Side-chain edits to a nanobody against Cro

The target is Cro, annotated as a modular protein from Enterobacterales, and the sequence used here may be just one domain of it. The site is a mostly helical patch, with hydrophobic side chains alongside charged and polar ones.

Target sequence: MKNSVIKKVIDIAGSQAKLAQVLGCAQSLISVWLYGKKRVSVSRVPDIVVFSNGAVQAHELRPDLPTVFPPPEKPLNKFPITTGGG

Starting nanobody (VHH): EVQLLESGGGEVQPGGSLRLSCAASGFDFFLNAMSWYRQAPGKQREWVSTIVGVGSIKYAESVKGRFTISRDNAKNTLYLQMSSLRAEDTAVYYCARGKRIRLFLPPEDVDVWGQGTLVTVKP

Modelled complex:
């Protein structure tokens, strides 16, 4: 079963090869993530979020690590009030 | 071969505007973090702004609201629209490609520098 979050990032980059180029890694690593053989490397999560301008979020990439990448459902991050920059 | 070539620098009055361009060859802007830096005489090179991917942008606080970074991916050209220019904006401005997809990169994390273009804001 393909990882739909990684597939979205691949589609944004245009191909697995292009995403590998974006991240400075082997294309085989992208394939391993896409087909669920390994989880997305923690060190790469911020780069993917920035590349996608938040279309893919950190907690979606590593849902197994909610302490490191908390979901944005807290009052400070998701509500329709003014949020801080950055 | 990867090259970055800045243009558009010159002399301007305080409060004036300039548009800098950076033409790139040998790589695809969309796949890279692209930044502007500047270096005033006798100072360290400082980060100005970065644009990444589908349009993530960040600015240094000193230029926020006055400078706008943009790009034309079809032409592989990076732009910096500068307005409300002040004397402290006088510097050589450099186009840069980052080693990583990050909105802020210290200068040691830049892998390609342009030659620079001088901006002088008259006192």
């Amino acid at each position: 079963m393909k990882n739909s979050v990684i597939k979205k990032v691949i589609d944004i980059a245009g191909s697995q090869a292009k995403l590998a180029q974006v991240l400075g890694c082997a294309q085989s690593l992208i394939s391993v993530w896409l087909y669920g053989k390994k989880r997305v490397s923690v060190s790469r999560v911020p780069d993917i979020v920035v590349f996608s301008n938040g279309a893919v979020q950190a907690h979606e990439l590593r849902p197994d690590l909610p302490t490191v990448f908390p979901p944005p459902e807290k009052p400070l991050n998701k509500f329709p009030i003014t949020t801080g920059g950055g | 071969e990867v090259q970055l070539l800045e243009s558009g620098g010159g002399e301007v009055q305080p409060g004036g505007s300039l548009r800098l361009s950076c033409a790139a060859s040998g790589f695809d802007f969309f796949l890279n973090a692209m930044s502007w830096y500047r270096q005033a005489p006798g100072k360290q090179r400082e980060w100005v702004s970065t644009i990444v991917g589908v349009g993530s942008i960040k600015y240094a606080e000193s230029v926020k609201g006055r400078f706008t970074i943009s790009r034309d991916n079809a032409k592989n050209t990076l732009y910096l629209q500068m307005s409300s220019l002040r004397a402290e904006d006088t510097a050589v401005y450099y186009c840069a490609r980052g080693k990583r997809i990050r909105l802020f990169l210290p200068p040691e994390d830049v892998d390609v520098w342009g030659q620079g273009t001088l901006v002088t804001v008259k006192p």

All structures and binding effects here are computed rather than measured, with a model scoring each interface. Numbering runs sequentially along each chain, not by an antibody scheme.

The starting nanobody uses all three CDRs. In CDR1, F30 lies against target I12 and F51, and L31 against target K18, Q21 and V22. CDR2 meets target V50 through N53 using V52, V54 and S56. In CDR3, I101 contacts target V22, D47, V50 and F51, L103 rests on target V50, and R100 and R102 form salt bridges with target D47. Each mutant is built on the running best and compared with it.

With V54M in CDR2, predicted affinity rises. Valine contacts target S52 and N53, whereas methionine contacts target I12 and S52, and both make a main-chain hydrogen bond to the backbone of target F51. The longer side chain probably helps by reaching the hydrophobic isoleucine. Although binder R100 loses its salt bridge with target D47, this mutant becomes the running best.

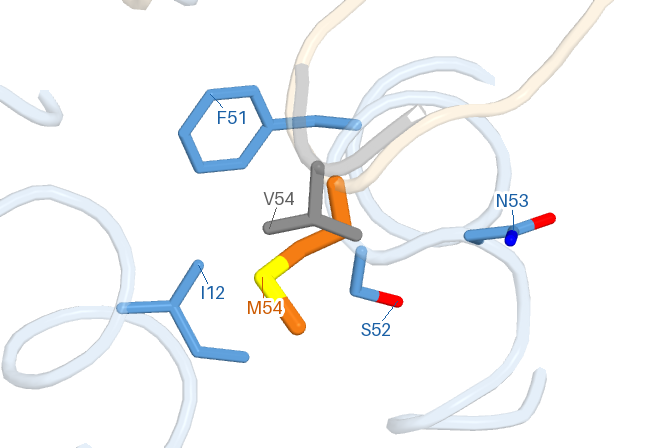
V54M beside target I12, F51, S52 and N53, with the old side chain in gray, the new one in orange and target residues in blue. These views use one predicted model apiece and draw its polar contacts as dashes; the text counts only contacts that most of the models share.

P106N in CDR3 leaves predicted affinity about where it was. Neither proline nor asparagine makes a lasting contact with the target, which may be why the swap is tolerated. The running best keeps its proline.

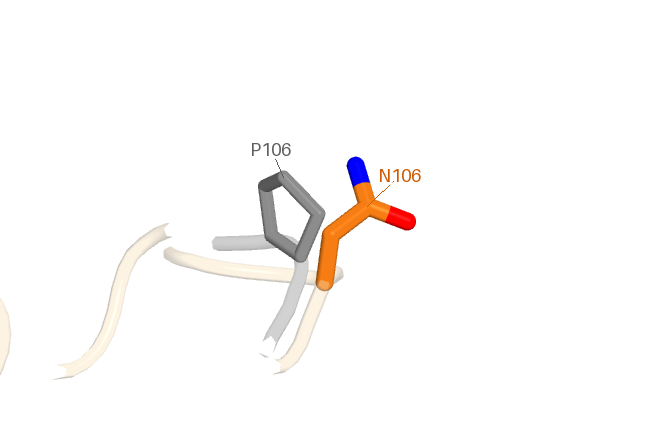
P106N, with the old binder laid onto the new pose and no target residue close enough to draw.

The CDR2 pair G55W and S56H is far inferior by the score. Before the edits, G55 only grazes target N53, while S56 nestles against target V50 and N53, hydrogen bonding to the backbone of the former and to the latter. The mutant has no reliable predicted pose, so its contacts are unknown. Two bulky rings could crowd this close-fitting loop, but either edit might be responsible, and neither is kept.

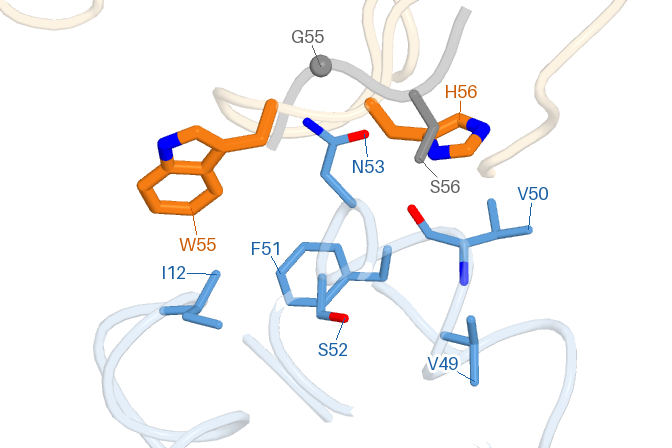
G55W and S56H near target I12, V49, V50, F51, S52 and N53.

Combining M54P with G55S makes predicted affinity fall, and the model cannot place the mutant with confidence. Proline lacks the reach that takes methionine to target I12. It also restricts the backbone and has no amide hydrogen, which could disturb the hydrogen bond with target F51. The serine's share cannot be separated out, and both edits are dropped.

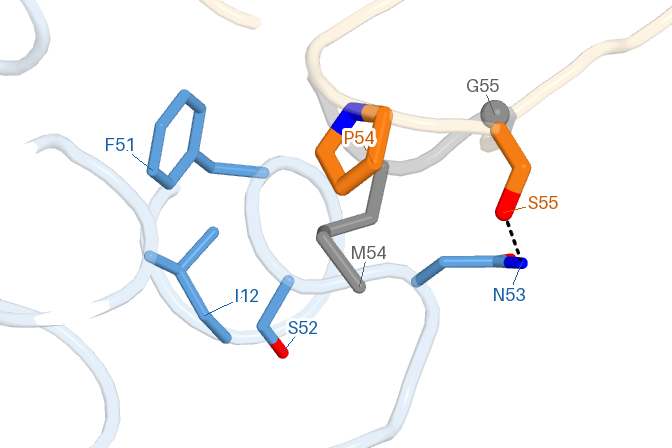
M54P and G55S near target I12, F51, S52 and N53.

With G53S and G55S together, predicted affinity falls sharply. These CDR2 glycines only brush target F51 and N53, respectively, so lost contacts explain little, and the mutant gives no dependable pose. Glycine allows backbone angles that other residues disfavor, and the loop may need that freedom at one or both positions.

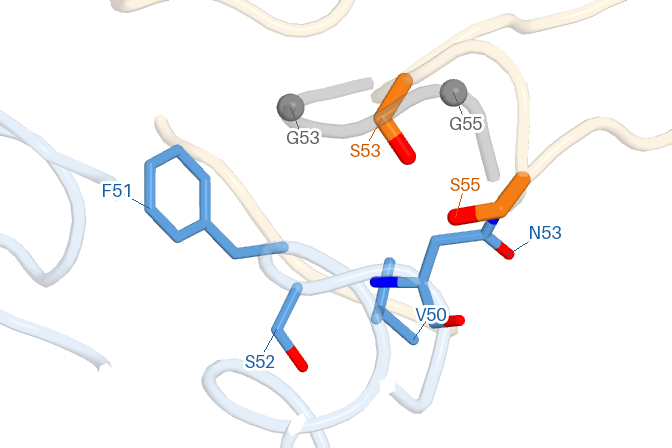
G53S and G55S, laid onto the earlier design's pose, with target V50, F51, S52 and N53.

The mutant carrying S56R in CDR2 and I101L in CDR3 is far inferior by the score. Its placement is uncertain, but both edits alter residues in the interface. A long, charged arginine replaces the small serine that bonds to target V50 and N53, and leucine shifts the branch point of a side chain fitted against target V22, D47 and F51. Either could spoil the fit, and the running best stands.

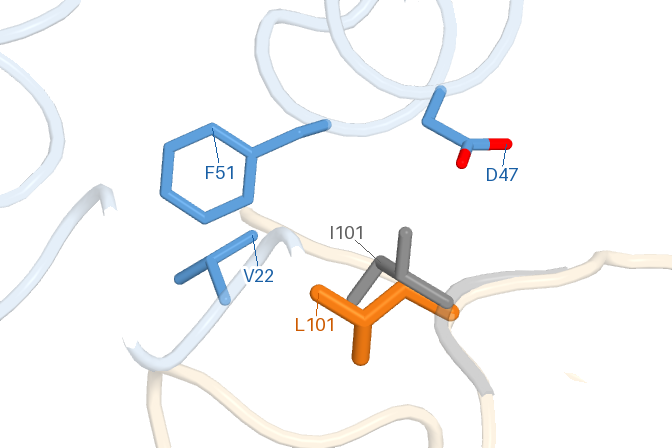
I101L, laid onto the earlier design's pose, with target V22, D47 and F51.

L31M alone, in CDR1, brings a large fall in predicted affinity. Leucine sits against target K18 and V22, and with methionine no trustworthy pose emerges. Both are hydrophobic, so the inference is that this spot favors leucine's compact, branched shape. Leucine stays.

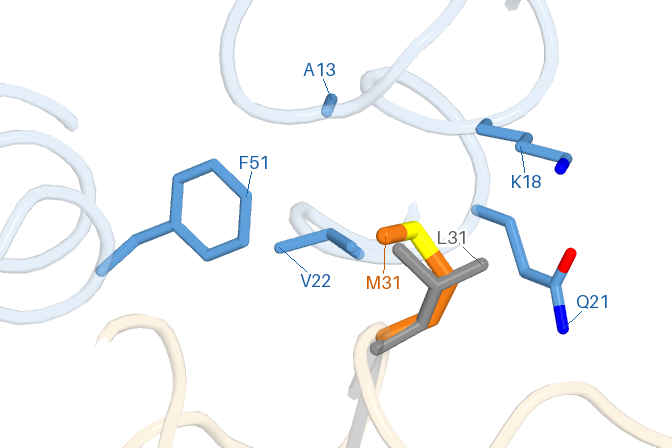
L31M among target A13, K18, Q21, V22 and F51.

G55A is about level with the running best by the score. Alanine skims target N53 just as glycine does, and binder M54 gains a backbone hydrogen bond to that asparagine without evident benefit. The edit is not carried forward, but it shows that binder position 55 need not be glycine.

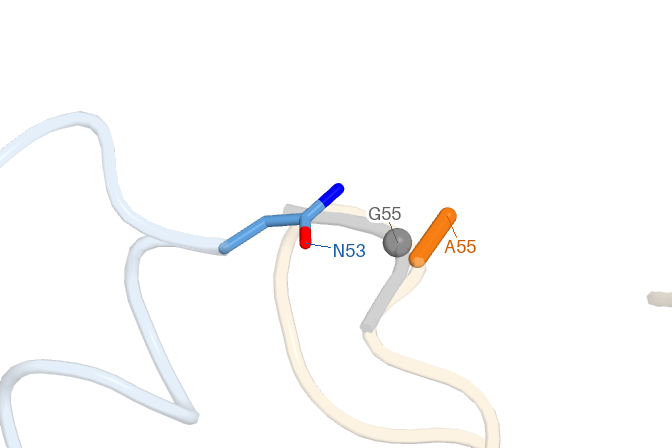
G55A next to target N53.

For F30Y in CDR1 with I101V in CDR3, predicted affinity falls steeply. Tyrosine adds a hydroxyl to the ring that lies on target I12 and F51, and valine shortens the side chain facing target V22, D47 and F51. A buried polar group or a packing gap would be plausible costs, but without a firm pose or separate edits, neither can be singled out. Both edits are discarded.

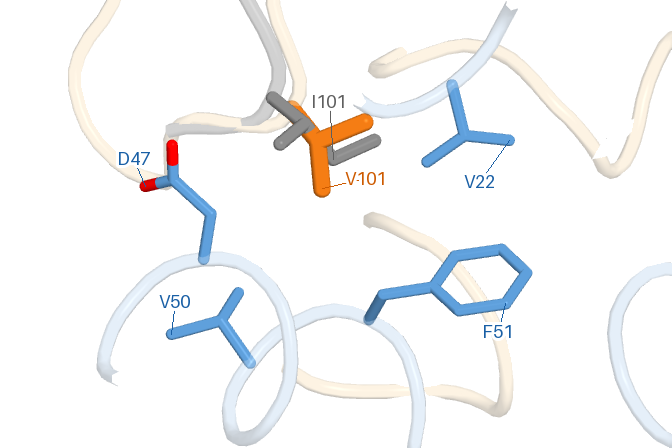
I101V with target V22, D47, V50 and F51.

F30R together with S56P is far inferior by the score. Arginine puts a charge where phenylalanine meets hydrophobic target I12 and F51. Proline removes the hydroxyl from a residue that hydrogen bonds to target V50 and N53, and it stiffens CDR2. Either could explain why the model finds no convincing arrangement, and the running best is unchanged.

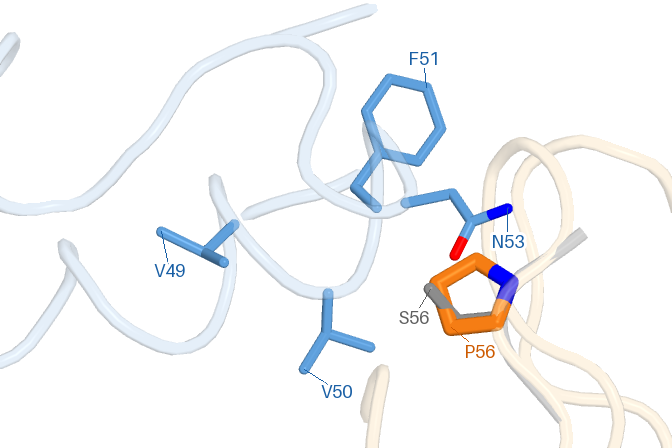
S56P, laid onto the earlier design's pose, with target V49, V50, F51 and N53.

After V52A in CDR2, predicted affinity holds roughly steady. Valine presses on target V50, which alanine hardly reaches, and binder S56 also stops packing there. Meanwhile binder D28 gains a salt bridge with target K18, binder L31 picks up target F51, and the backbone hydrogen bond of binder M54 moves from target F51 to N53. The gains may offset the losses, and the edit is not kept.

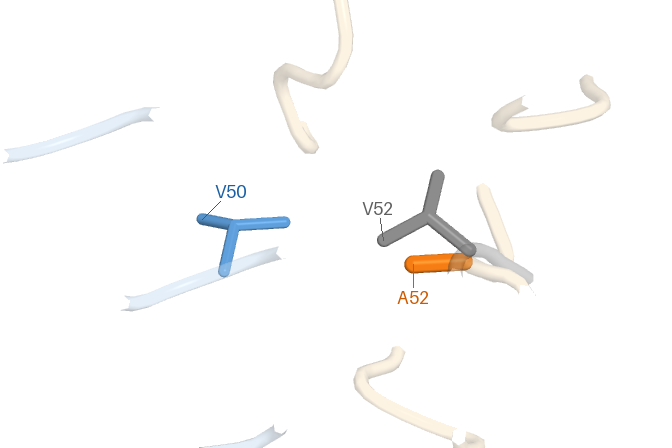
V52A next to target V50.

The mutant with F29I in CDR1 and R100S in CDR3 is superior by the score. Neither position holds a stable target contact before or after, and binder R102 loses its salt bridge with target D47, so the contacts do not explain the gain. Neither edit can take the credit alone. Both join V54M in the running best.

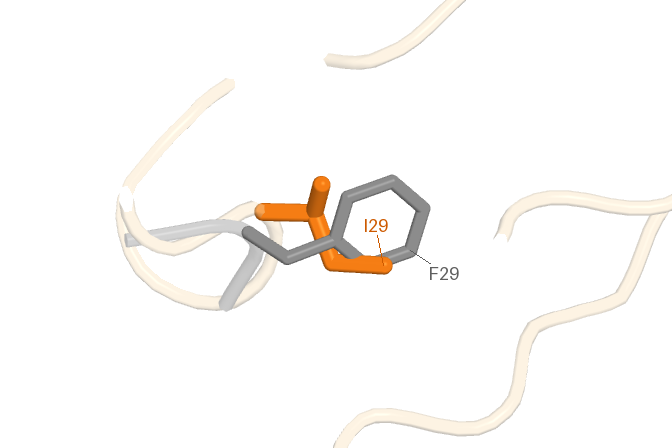
F29I, with no target residue close enough to draw.

With L31N, predicted affinity falls a long way. A shorter, polar amide replaces the leucine lying against target K18 and V22, and the pose becomes uncertain. Taken with L31M, this suggests that the position depends on shape and probably on hydrophobicity too. Leucine is retained.

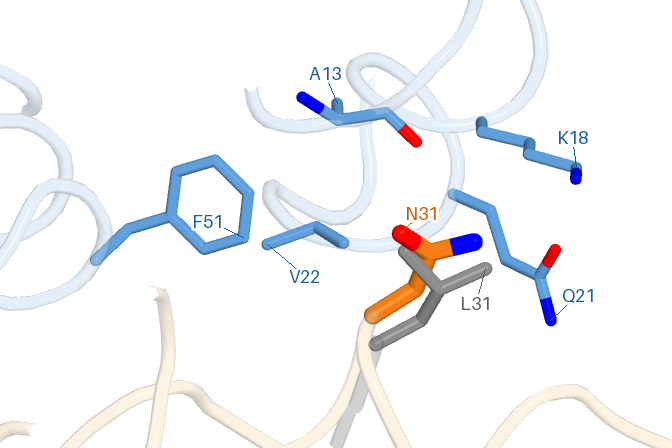
L31N among target A13, K18, Q21, V22 and F51.

When V52I is paired with P106N, predicted affinity rises. Isoleucine keeps valine's contact with target V50 and offers slightly more nonpolar surface, while N106 still has no lasting target contact. In CDR3, L103 leaves target V50, but R102 settles against target D47, restores that salt bridge and hydrogen bonds to the backbone of target S43. P106N alone is neutral in an earlier background, which points toward V52I, though a joint effect remains possible. Both edits enter the running best.

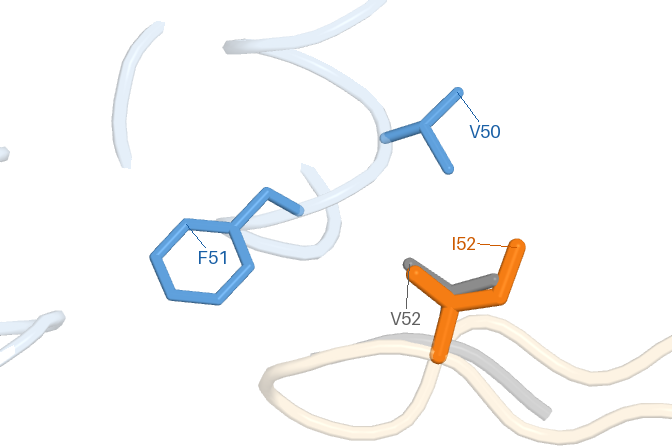
V52I with target V50 and F51.

M54G with I57T, both in CDR2, is far inferior by the score. Glycine removes the side chain that contacts target I12 and S52, and may loosen the backbone that bonds to target F51. Binder I57 has no persistent target contact but could support the loop. The mutant cannot be placed reliably, so the cause stays open, and neither edit is kept.

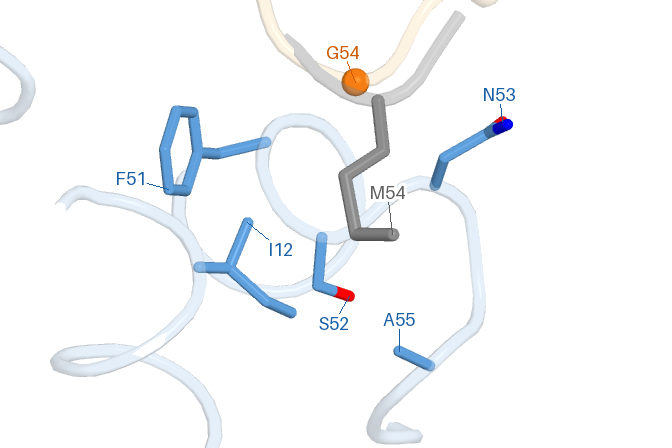
M54G near target I12, F51, S52, N53 and A55.

F30N plus G55D makes predicted affinity fall heavily. Where phenylalanine covers target I12 and F51, asparagine only grazes the latter. Binder D55 gains a hydrogen bond to target N53 involving the backbone. The lost aromatic packing seems the likelier cost, although the new charge may contribute, and both edits are dropped.

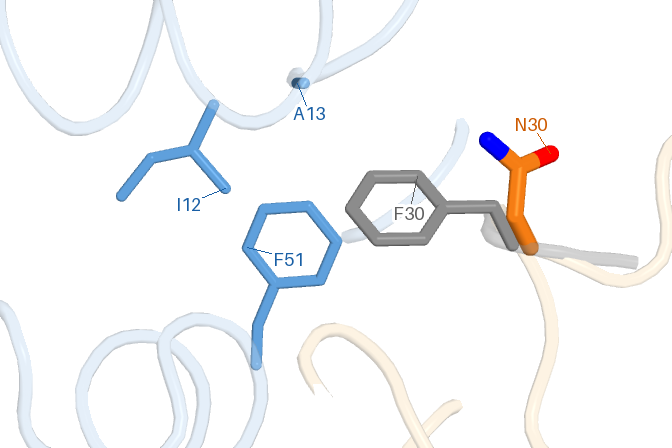
F30N with target I12, A13 and F51.

The overall best carries F29I, V52I, V54M, R100S and P106N. It is far superior to the starting nanobody by the score, and its interface is predicted with moderate confidence.

Final sequence: EVQLLESGGGEVQPGGSLRLSCAASGFDIFLNAMSWYRQAPGKQREWVSTIIGMGSIKYAESVKGRFTISRDNAKNTLYLQMSSLRAEDTAVYYCARGKSIRLFLNPEDVDVWGQGTLVTVKP

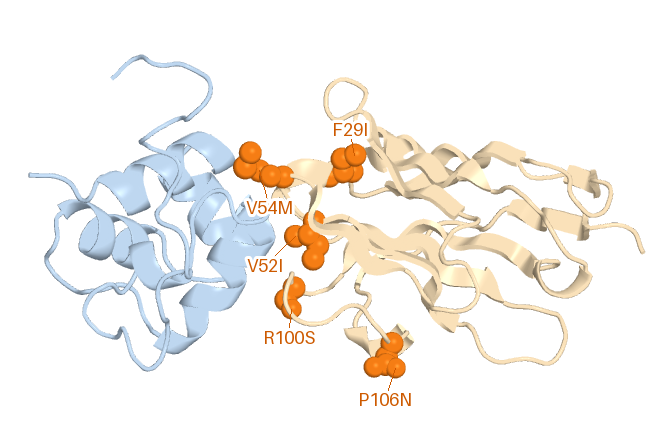
The whole final complex, with the target in pale blue, the binder in pale orange and side chains that differ from the start as orange spheres.

Against this target, the predictions favor well-fitted hydrophobic side chains. In CDR1, that means an aromatic F30 on target I12 and F51, and a branched L31 on target K18 and V22. In CDR2, they favor I52 on target V50 and a long M54 that reaches target I12 while its backbone bonds to target F51. A small, polar S56 adds hydrogen bonds to target V50 and N53. In CDR3, I101 rests on target V22 and D47. Binder R102 pairs with target D47 and the backbone of target S43, though it lies near the like charge of target R44, and predicted affinity can rise even when a salt bridge is lost.

The clearest things to avoid are methionine and asparagine at binder position 31. On the weaker evidence of paired edits, the predictions also disfavor polar replacements for F30, reshaping I101, proline or glycine at 54, and bulky residues or proline at 56. Binder positions 53 and 55 look safest as glycine, with alanine tolerated at 55.